Biochemist: The target is the BRCT domain of Haemophilus influenzae DNA ligase: ASENLFKDKTVVLTGTLTQMGRNEAKALLQQLGAKVSGSVSSKTDFVIAGDAAGSKLAKAQELNITVLTEEEFLAQITR

The starting antibody Fv, numbered sequentially along its heavy (H:) and light (L:) chains, is: VH: QVQLQQSGPRLVRPSQTLSLTCAISGDSVTNSDNEWNWIRQSPSRGLEWLGYTFYVSRWRNDYAVSVKSRITVNPDTSRNQFTLQLNSVTPEDTALYYCARSEDDGEFQYWGQGTLVTVSS VL: QSALTQPASVSGSPGQSITISCTGTSSDVGYVFEPSWYQQHPDKAPKVLLYYASNRPSGVSSRFSGSKSGNTASLTISGLQAEDQADYHCSSATSGTGTVFGGGTKLTVL

Co-folded model of the target and the binder:
């Protein structure tokens, strides 16, 4: 796609998803050129948060990392 | 190597408060990547998650609905440990109690050795 | 109160493969079902075998594998050995509060 928000970005997944599993979301992000990390840091560009997210979501909010819902994530990857 | 070591009394009388301690080595109770949990196990109910605490800029807690009115999970940063307090216990609170560390929404990779607590007269 | 249903017991002979199921309930409707699996020997704490349905932590034998379909997940143990005799628990995070566990499955190796 001409606009790929995730290319060369560091992304963290957390919480329970409804449309795809965590492994499927990770594979898709990697295909888009993202680095999927297990930890939130100041270098994290996006956190994709499903329901019931815990400490990773809290950390993203404290560091002012952009948090996407699963719906927002899917909207970015569908045209 | 992360280890969780439990301590506390094994016999508690009905209506009293059950208090257990989980000491952490190889990690810090303030490590923002982890949640510090209590889980219990009984023949009638199996494994039952009770609650957790974790630190991200401040201490945060969440508790199972079934015990929410009676439970507190408290960190102790000076001793690198966390505690369970369960108030107003009844014989139905008799169980094997475990502390556990989780790393992403309830994945329990490290467990304490377990403490069998009996609630009886 | 378990929101996850497991058979109470399963059995198999050494060398066989066995499968243990874990089925979510109405509280899991609408979520992708990806439970964790734990092995528990008598008088020992549970040990994680799988997370997100099929991911195996370092140090866990490749004889343990997982799959899912709809609201049902399966743990498969291939090449059954005497030391596999234990209780097996599934767990899942749900919307709302915390983690729920299945009722557990006792595996007997005959």
């Amino acid at each position: 796609a001409s606009e790929n928000l995730f290319k060369d970005k560091t992304v963290v997944l957390t919480g329970t998803l409804t449309q795809m599993g965590r492994n499927e979301a990770k594979a898709l992000l990697q295909q888009l050129g993202a680095k999927v990390s297990g930890s939130v840091s100041s270098k994290t560009d996006f956190v994709i948060a499903g329901d019931a997210a815990g400490s990773k979501l809290a950390k993203a909010q404290e560091l002012n990392i952009t948090v996407l819902t699963e719906e927002e994530f899917l909207a970015q990857i569908t045209r | 190597q992360v280890q969780l070591q439990q301590s506390g009394p094994r016999l508690v009388r009905p209506s009293q408060t059950l208090s257990l301690t989980c000491a952490i080595s190889g990690d810090s109770v303030t490590n923002s990547d982890n949640e510090w949990n209590w889980i219990r196990q009984s023949p009638s109910r199996g494994l039952e998650w009770l609650g957790y605490t974790f630190y991200v800029s401040r201490w945060r807690n969440d508790y199972a609905v079934s015990v929410k009115s009676r439970i507190t999970v408290n960190p102790d940063t000076s001793r690198n440990q966390f505690t369970l307090q369960l108030n107003s216990v009844t014989p139905e609170d008799t169980a094997l109690y475990y502390c556990a560390r989780s790393e992403d929404d309830g994945e329990f990779q490290y467990w304490g050795q377990g403490t069998l607590v009996t609630v009886s007269s | 109160q378990s929101a996850l249903t497991q058979p109470a017991s399963v059995s198999g002979s050494p060398g066989q493969s066995i499968t243990i199921s874990c089925t979510g309930t109405s509280s899991d409707v609408g979520y992708v079902f990806e439970p964790s699996w734990y092995q528990q020997h008598p008088d020992k704490a549970p040990k994680v075998l799988l997370y997100y349905a099929s991911n195996r932590p370092s140090g866990v034998s490749s004889r343990f594998s997982g799959s899912k379909s709809g609201n049902t997940a399966s743990l498969t143990i291939s090449g059954l050995q005497a030391e596999d005799q234990a209780d097996y628990h599934c767990s899942s995070a749900t919307s709302g509060t915390g983690t729920v566990f299945g009722g557990g499955t006792k595996l007997t190796v005959l």

Structural biologist: All structures and binding effects here are computed, and none has been tested experimentally.

Biochemist: The first trial changes H:glutamate 35 to histidine, H:valine 56 to histidine, H:glutamate 103 to aspartate and H:aspartate 105 to tryptophan. The originals contact target Ser55, Ala58, Lys56 (faintly) and Arg22, respectively. What would you anticipate?

Structural biologist: A predicted decline, with no reliable pose to single out a cause.

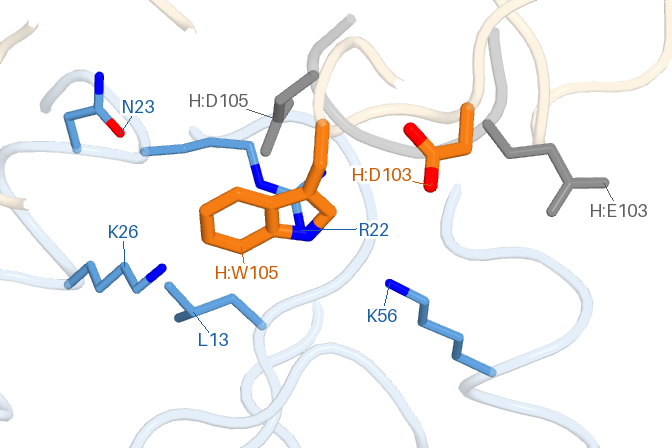
H:aspartate 105 to tryptophan and H:glutamate 103 to aspartate near Arg22 and Lys56, with the old binder overlaid on the new pose (old side chains gray, new orange, target blue). In every panel, a dashed line is a polar contact in that particular model; the description keeps to bonds found in a majority of the models.

Biochemist: H:Ser32 hydrogen-bonds to target Lys59, and L:Asn55 to target Asn23. Would H:serine 32 to tyrosine with L:asparagine 55 to glutamine improve our hit?

Structural biologist: No, a predicted setback. Longer side chains may disturb those bonds, but the pose is uncertain.

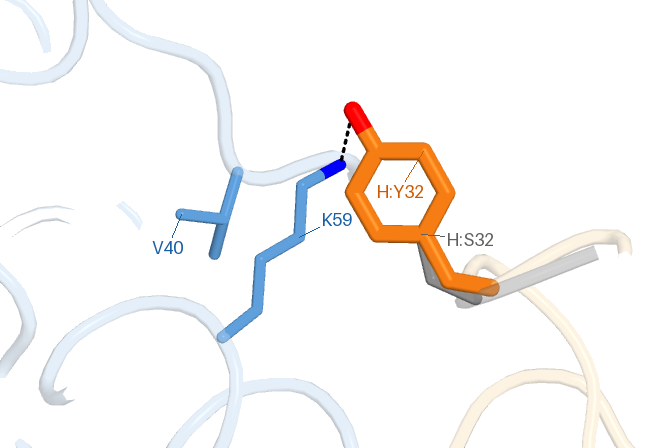
H:serine 32 to tyrosine near target Val40 and Lys59.

Biochemist: H:Asp33 salt-bridges target Lys59. Would ordering H:aspartate 33 to asparagine, plus L:asparagine 55 to glutamate beside target Asn23, give me a better binder?

Structural biologist: No, a worse one is predicted, without a dependable structure to explain it.

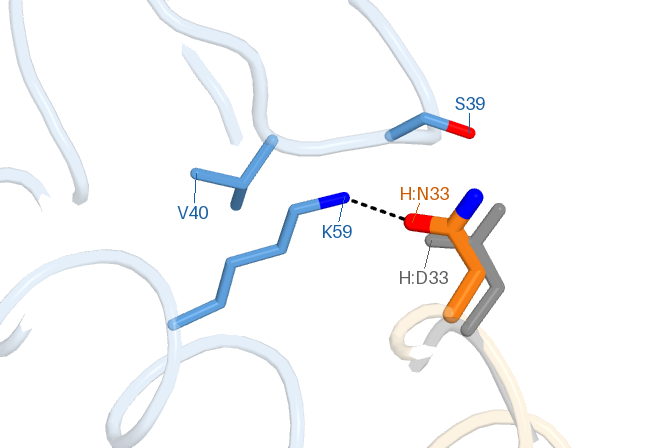
H:aspartate 33 to asparagine near target Ser39 and Lys59.

Biochemist: Does L:asparagine 55 to aspartate, at that Asn23 contact, do anything alongside L:threonine 94 to alanine, which grazes target Ala52?

Structural biologist: Yes, predicted binding strengthens, making this the running best. Both new residues only brush their partners, so the contacts leave the gain unexplained.

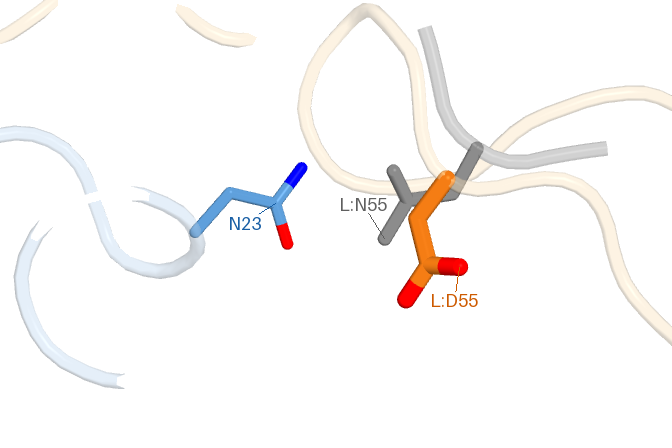
L:asparagine 55 to aspartate near target Asn23.

Biochemist: Next come H:aspartate 33 to asparagine, L:tyrosine 31 to arginine, L:phenylalanine 33 to asparagine and L:glutamate 34 to aspartate. The phenylalanine lacks steady contacts; the others bond to target Lys59, Asp51 and Arg22, respectively. Does predicted affinity fall?

Structural biologist: No, it rises in the model, and all four carry forward. L:Asn33 hydrogen-bonds to the target's Leu17 and Thr18 backbone, L:Arg31 salt-bridges Asp51, and the other two keep their partners. The new polar contacts plausibly help, though no substitution is isolated.

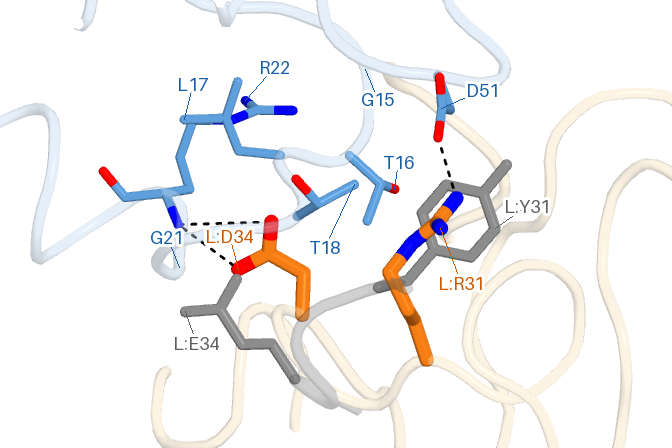
L:tyrosine 31 to arginine and L:glutamate 34 to aspartate near target Thr18, Arg22 and Asp51.

Biochemist: H:Asp105 bonds to target Thr14, Gly15, Gly54 and Arg22, while L:Asp34 holds Arg22's backbone. What would you expect from H:aspartate 105 to methionine with L:aspartate 34 to glutamine?

Structural biologist: Essentially no predicted change, so neither is kept. H:Met105 rests against target Ala52, and L:Gln34 bonds to the Leu17 and Met20 backbone, perhaps offsetting the losses.

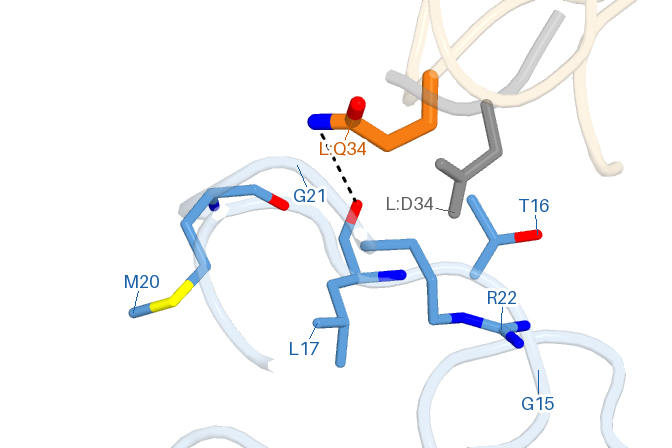
L:aspartate 34 to glutamine near target Leu17, Met20 and Arg22.

Biochemist: Would H:glutamine 109 to glycine, at a noncontacting position, and L:asparagine 33 to phenylalanine, at the target's Leu17 loop, improve the running best?

Structural biologist: No, a modelled setback. Neither new residue makes steady contact. Phenylalanine's ring cannot replace the amide's hydrogen bonds, which probably contributes.

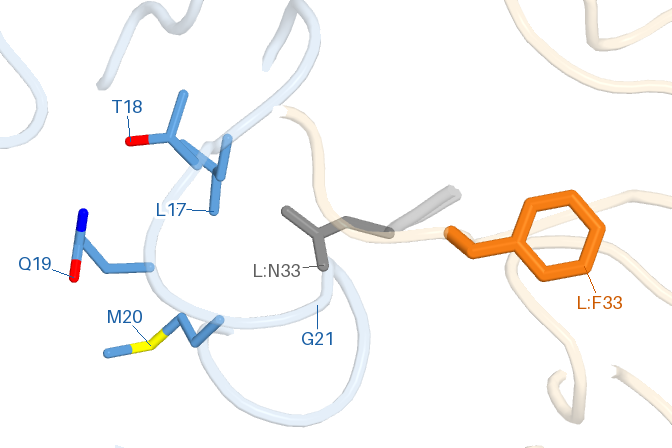
L:asparagine 33 to phenylalanine near target Leu17, Thr18 and Met20.

Biochemist: H:Arg60 salt-bridges target Glu62, and L:Asp55 now bonds to Asn23. Would ordering H:arginine 60 to tyrosine with L:aspartate 55 to asparagine get me a better binder?

Structural biologist: Yes, a better one is predicted, and both stay. H:Tyr60 lies against target Ala58, while L:Asn55 keeps the Asn23 bond. Aromatic packing may suit this helix better than a salt bridge that competes with water.

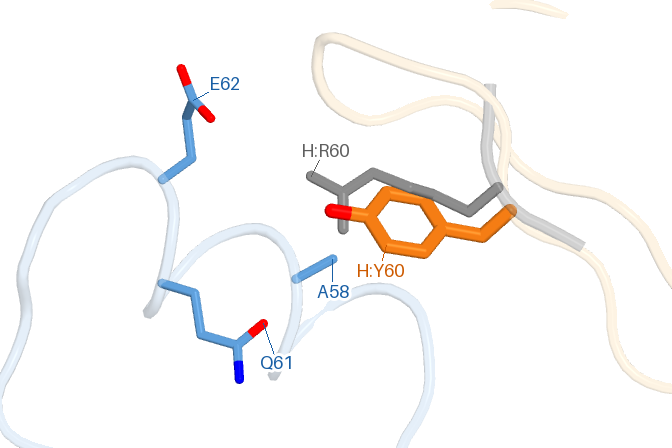
H:arginine 60 to tyrosine near target Ala58 and Glu62.

Biochemist: Take L:arginine 31 to glutamine, L:aspartate 34 to phenylalanine, L:tyrosine 52 to glutamate and L:serine 95 to histidine. The first touches target Thr18, the middle two Arg22, the last Asp51. Any effect?

Structural biologist: Yes, predicted binding weakens greatly, and no trustworthy pose emerges. Replacing two Arg22 partners together may be costly.

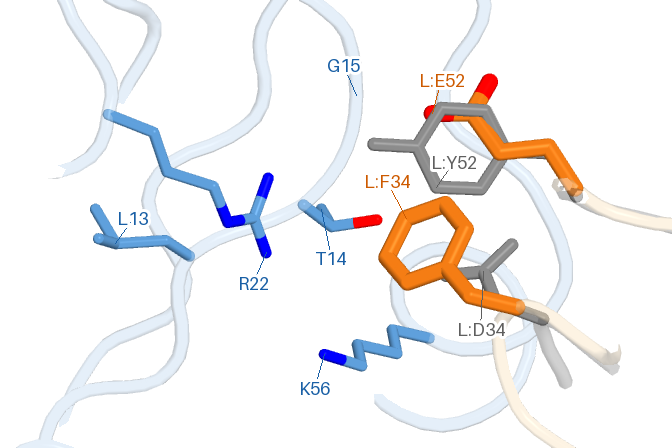
L:aspartate 34 to phenylalanine and L:tyrosine 52 to glutamate near target Arg22, with the old binder overlaid on the new pose.

Biochemist: H:Ser57 hydrogen-bonds to target Glu62, and H:Asp104 salt-bridges target Lys56. Does H:serine 57 to glutamate with H:aspartate 104 to asparagine reduce affinity?

Structural biologist: Yes, predicted affinity drops sharply. H:Glu57 puts negative charge beside Glu62, and H:Asn104 trades its salt bridge for a hydrogen bond to target Ser55. Both look electrostatically unfavorable.

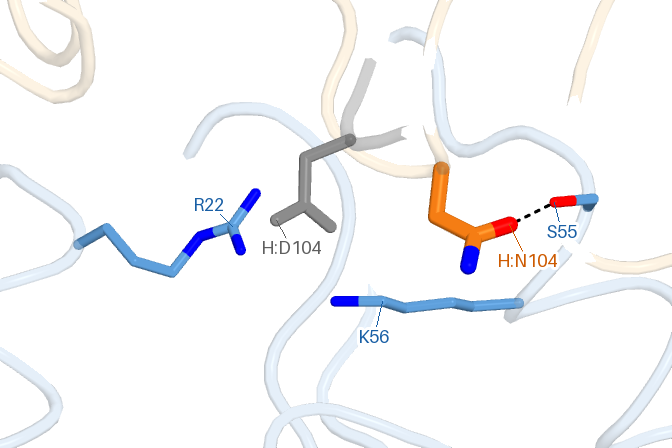
H:aspartate 104 to asparagine near target Ser55 and Lys56.

Biochemist: What would you anticipate from H:serine 57 to asparagine, H:aspartate 105 to asparagine, L:serine 54 to histidine and L:serine 95 to asparagine? The originals meet target Glu62, Thr14, Asn23 (faintly) and Asp51, respectively.

Structural biologist: A computed decline. H:Asn105 bonds to target Gly15 and Thr16, and L:His54 to Asn23, but losing hydrogen bonds to Glu62, Thr14 and Asp51 may outweigh that.

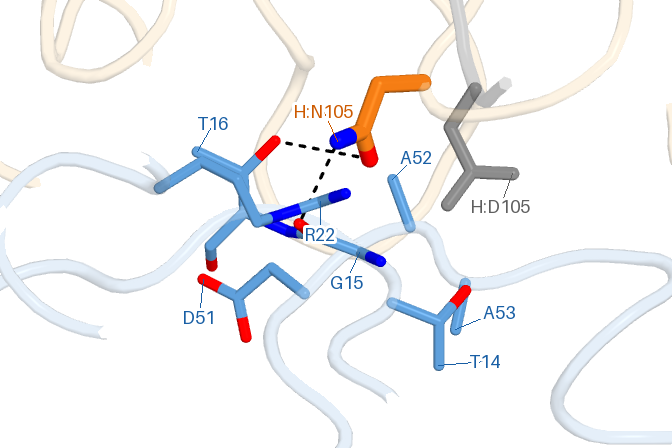
H:aspartate 105 to asparagine near target Thr14, Gly15 and Thr16.

Biochemist: H:Phe54 covers target Gly54, Ser55 and Ala58, and L:Asp34 holds Arg22. Would H:phenylalanine 54 to glutamine with L:aspartate 34 to threonine improve our hit?

Structural biologist: No, a large predicted setback. Losing the ring against the helix could matter, although the pose is too uncertain to tell.

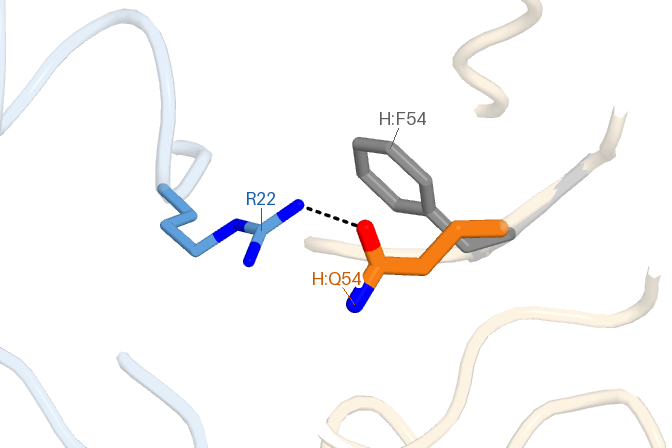
H:phenylalanine 54 to glutamine near target Arg22, with the old binder overlaid on the new pose.

Biochemist: H:Glu35 bonds to target Ser55's backbone and side chain, and H:Tyr60 touches Ala58. Would ordering H:glutamate 35 to arginine with H:tyrosine 60 to leucine give a better binder?

Structural biologist: No, a far worse one is predicted, with no settled pose. Ser55 lies near a helix's start, where backbone amides generally favor acids, so arginine may fit poorly.

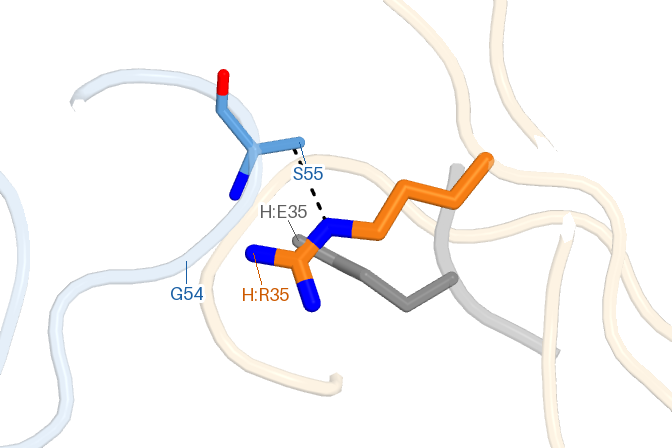
H:glutamate 35 to arginine near target Gly54 and Ser55.

Biochemist: Consider H:glycine 106 to proline, L:valine 32 to glycine, L:asparagine 33 to tyrosine and L:asparagine 55 to glutamate. Only the asparagines make steady contact, at the target's Leu17 loop and Asn23. Does binding change?

Structural biologist: Yes, it is predicted to weaken greatly. Without a reliable pose, lost hydrogen bonds and altered loop shapes are only possibilities.

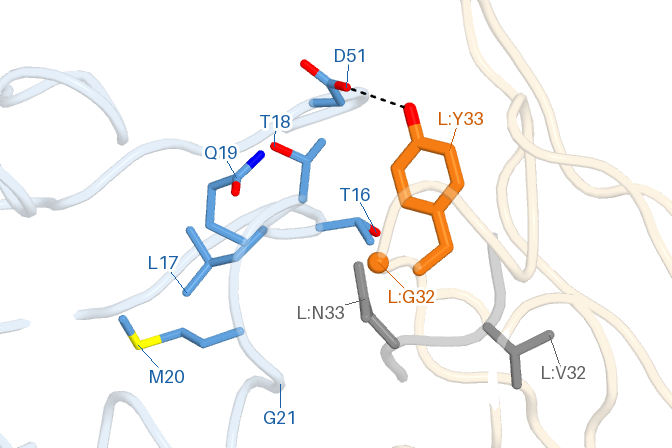
L:asparagine 33 to tyrosine and L:valine 32 to glycine near target Leu17, Thr18 and Met20.

Biochemist: Neither H:Asn34 nor L:Pro35 steadily touches the target. Does H:asparagine 34 to serine with L:proline 35 to alanine reduce affinity?

Structural biologist: No, it raises predicted affinity, giving a new running best. Neither replacement makes steady contact, though H:Asp105 gains packing against target Gly15. The effect may be indirect, through loop shape.

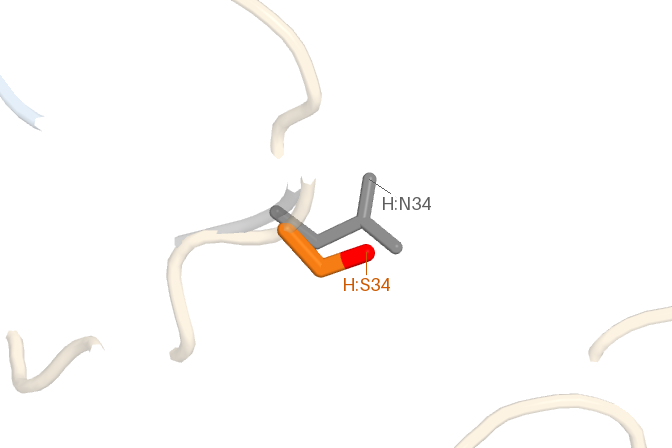
H:asparagine 34 to serine, with no target residue close enough to draw.

Biochemist: What do you expect from L:valine 32 to isoleucine, L:asparagine 33 to tyrosine, L:asparagine 55 to glutamate and L:threonine 99 to tryptophan? Again, only the asparagines engage the target, at the Leu17 loop and Asn23.

Structural biologist: Probably a decline in predicted binding. L:Trp99 reaches target Ala52 and L:Glu55 keeps the Asn23 bond, but L:Tyr33 loses the backbone bonds, a plausible cost.

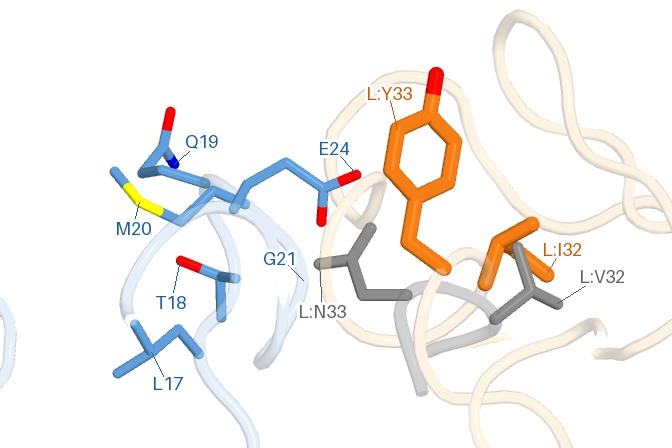
L:asparagine 33 to tyrosine and L:valine 32 to isoleucine near target Leu17, Gly21 and Glu24.

Biochemist: Would H:tyrosine 52 to leucine, H:valine 56 to leucine, L:asparagine 33 to methionine and L:serine 54 to threonine improve the running best? The originals respectively graze target Ala53, lean on Ala58, grip the Leu17 loop and brush Asn23.

Structural biologist: No, a predicted setback. H:Leu56 reaches target Glu62 and L:Thr54 bonds to Asn23, but H:Leu52 lacks steady contact and L:Met33 merely skims Gly21. The missing backbone bonds are again suspect.

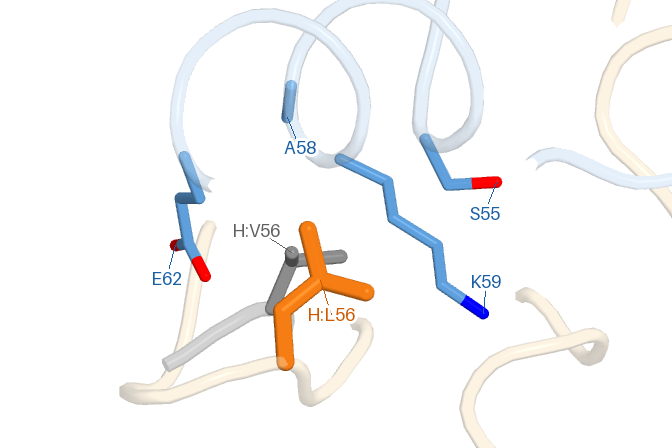
H:valine 56 to leucine near target Ala58, Lys59 and Glu62.

Biochemist: Which design is best overall?

Structural biologist: The one that adds H:Ser34 and L:Ala35 to the retained H:Asn33, H:Tyr60, L:Arg31, L:Asn33, L:Asp34 and L:Ala94. It is predicted to bind far better than the start, with moderate confidence in its interface: VH: QVQLQQSGPRLVRPSQTLSLTCAISGDSVTNSNSEWNWIRQSPSRGLEWLGYTFYVSRWYNDYAVSVKSRITVNPDTSRNQFTLQLNSVTPEDTALYYCARSEDDGEFQYWGQGTLVTVSS VL: QSALTQPASVSGSPGQSITISCTGTSSDVGRVNDASWYQQHPDKAPKVLLYYASNRPSGVSSRFSGSKSGNTASLTISGLQAEDQADYHCSSAASGTGTVFGGGTKLTVL

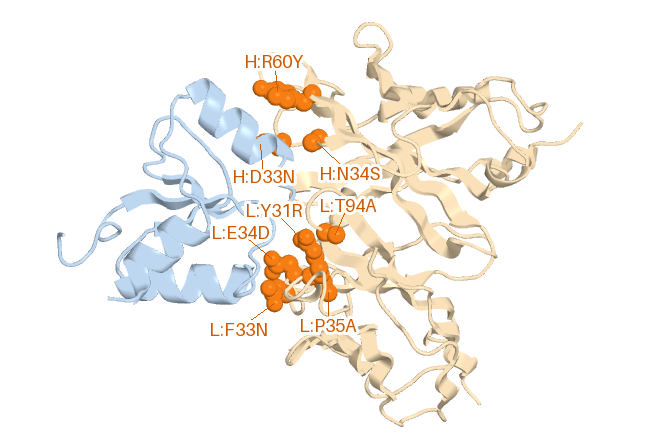
The final complex, with target pale blue, binder pale orange and side chains that differ from the start as orange spheres.

Biochemist: What does this target want from a binder?

Structural biologist: The predictions favor a small amide, L:Asn33, bonding to the target's Leu17, Thr18 and Met20 backbone. They favor acids, H:Asp104 and H:Asp105, around target Arg22 and Lys56, though the latter is replaceable in one combination, with L:Asp34 and L:Tyr52 also hydrogen-bonding to Arg22. Along the target's helix, they favor acidic H:Glu35 at Ser55, and packing from H:Phe54, H:Val56 and H:Tyr60 around Ala58.

They disfavor large hydrophobic replacements for L:Asn33, an acid facing target Glu62, a base replacing H:Glu35, and losing the H:Phe54 ring. Every trial combines substitutions, so each preference remains an inference.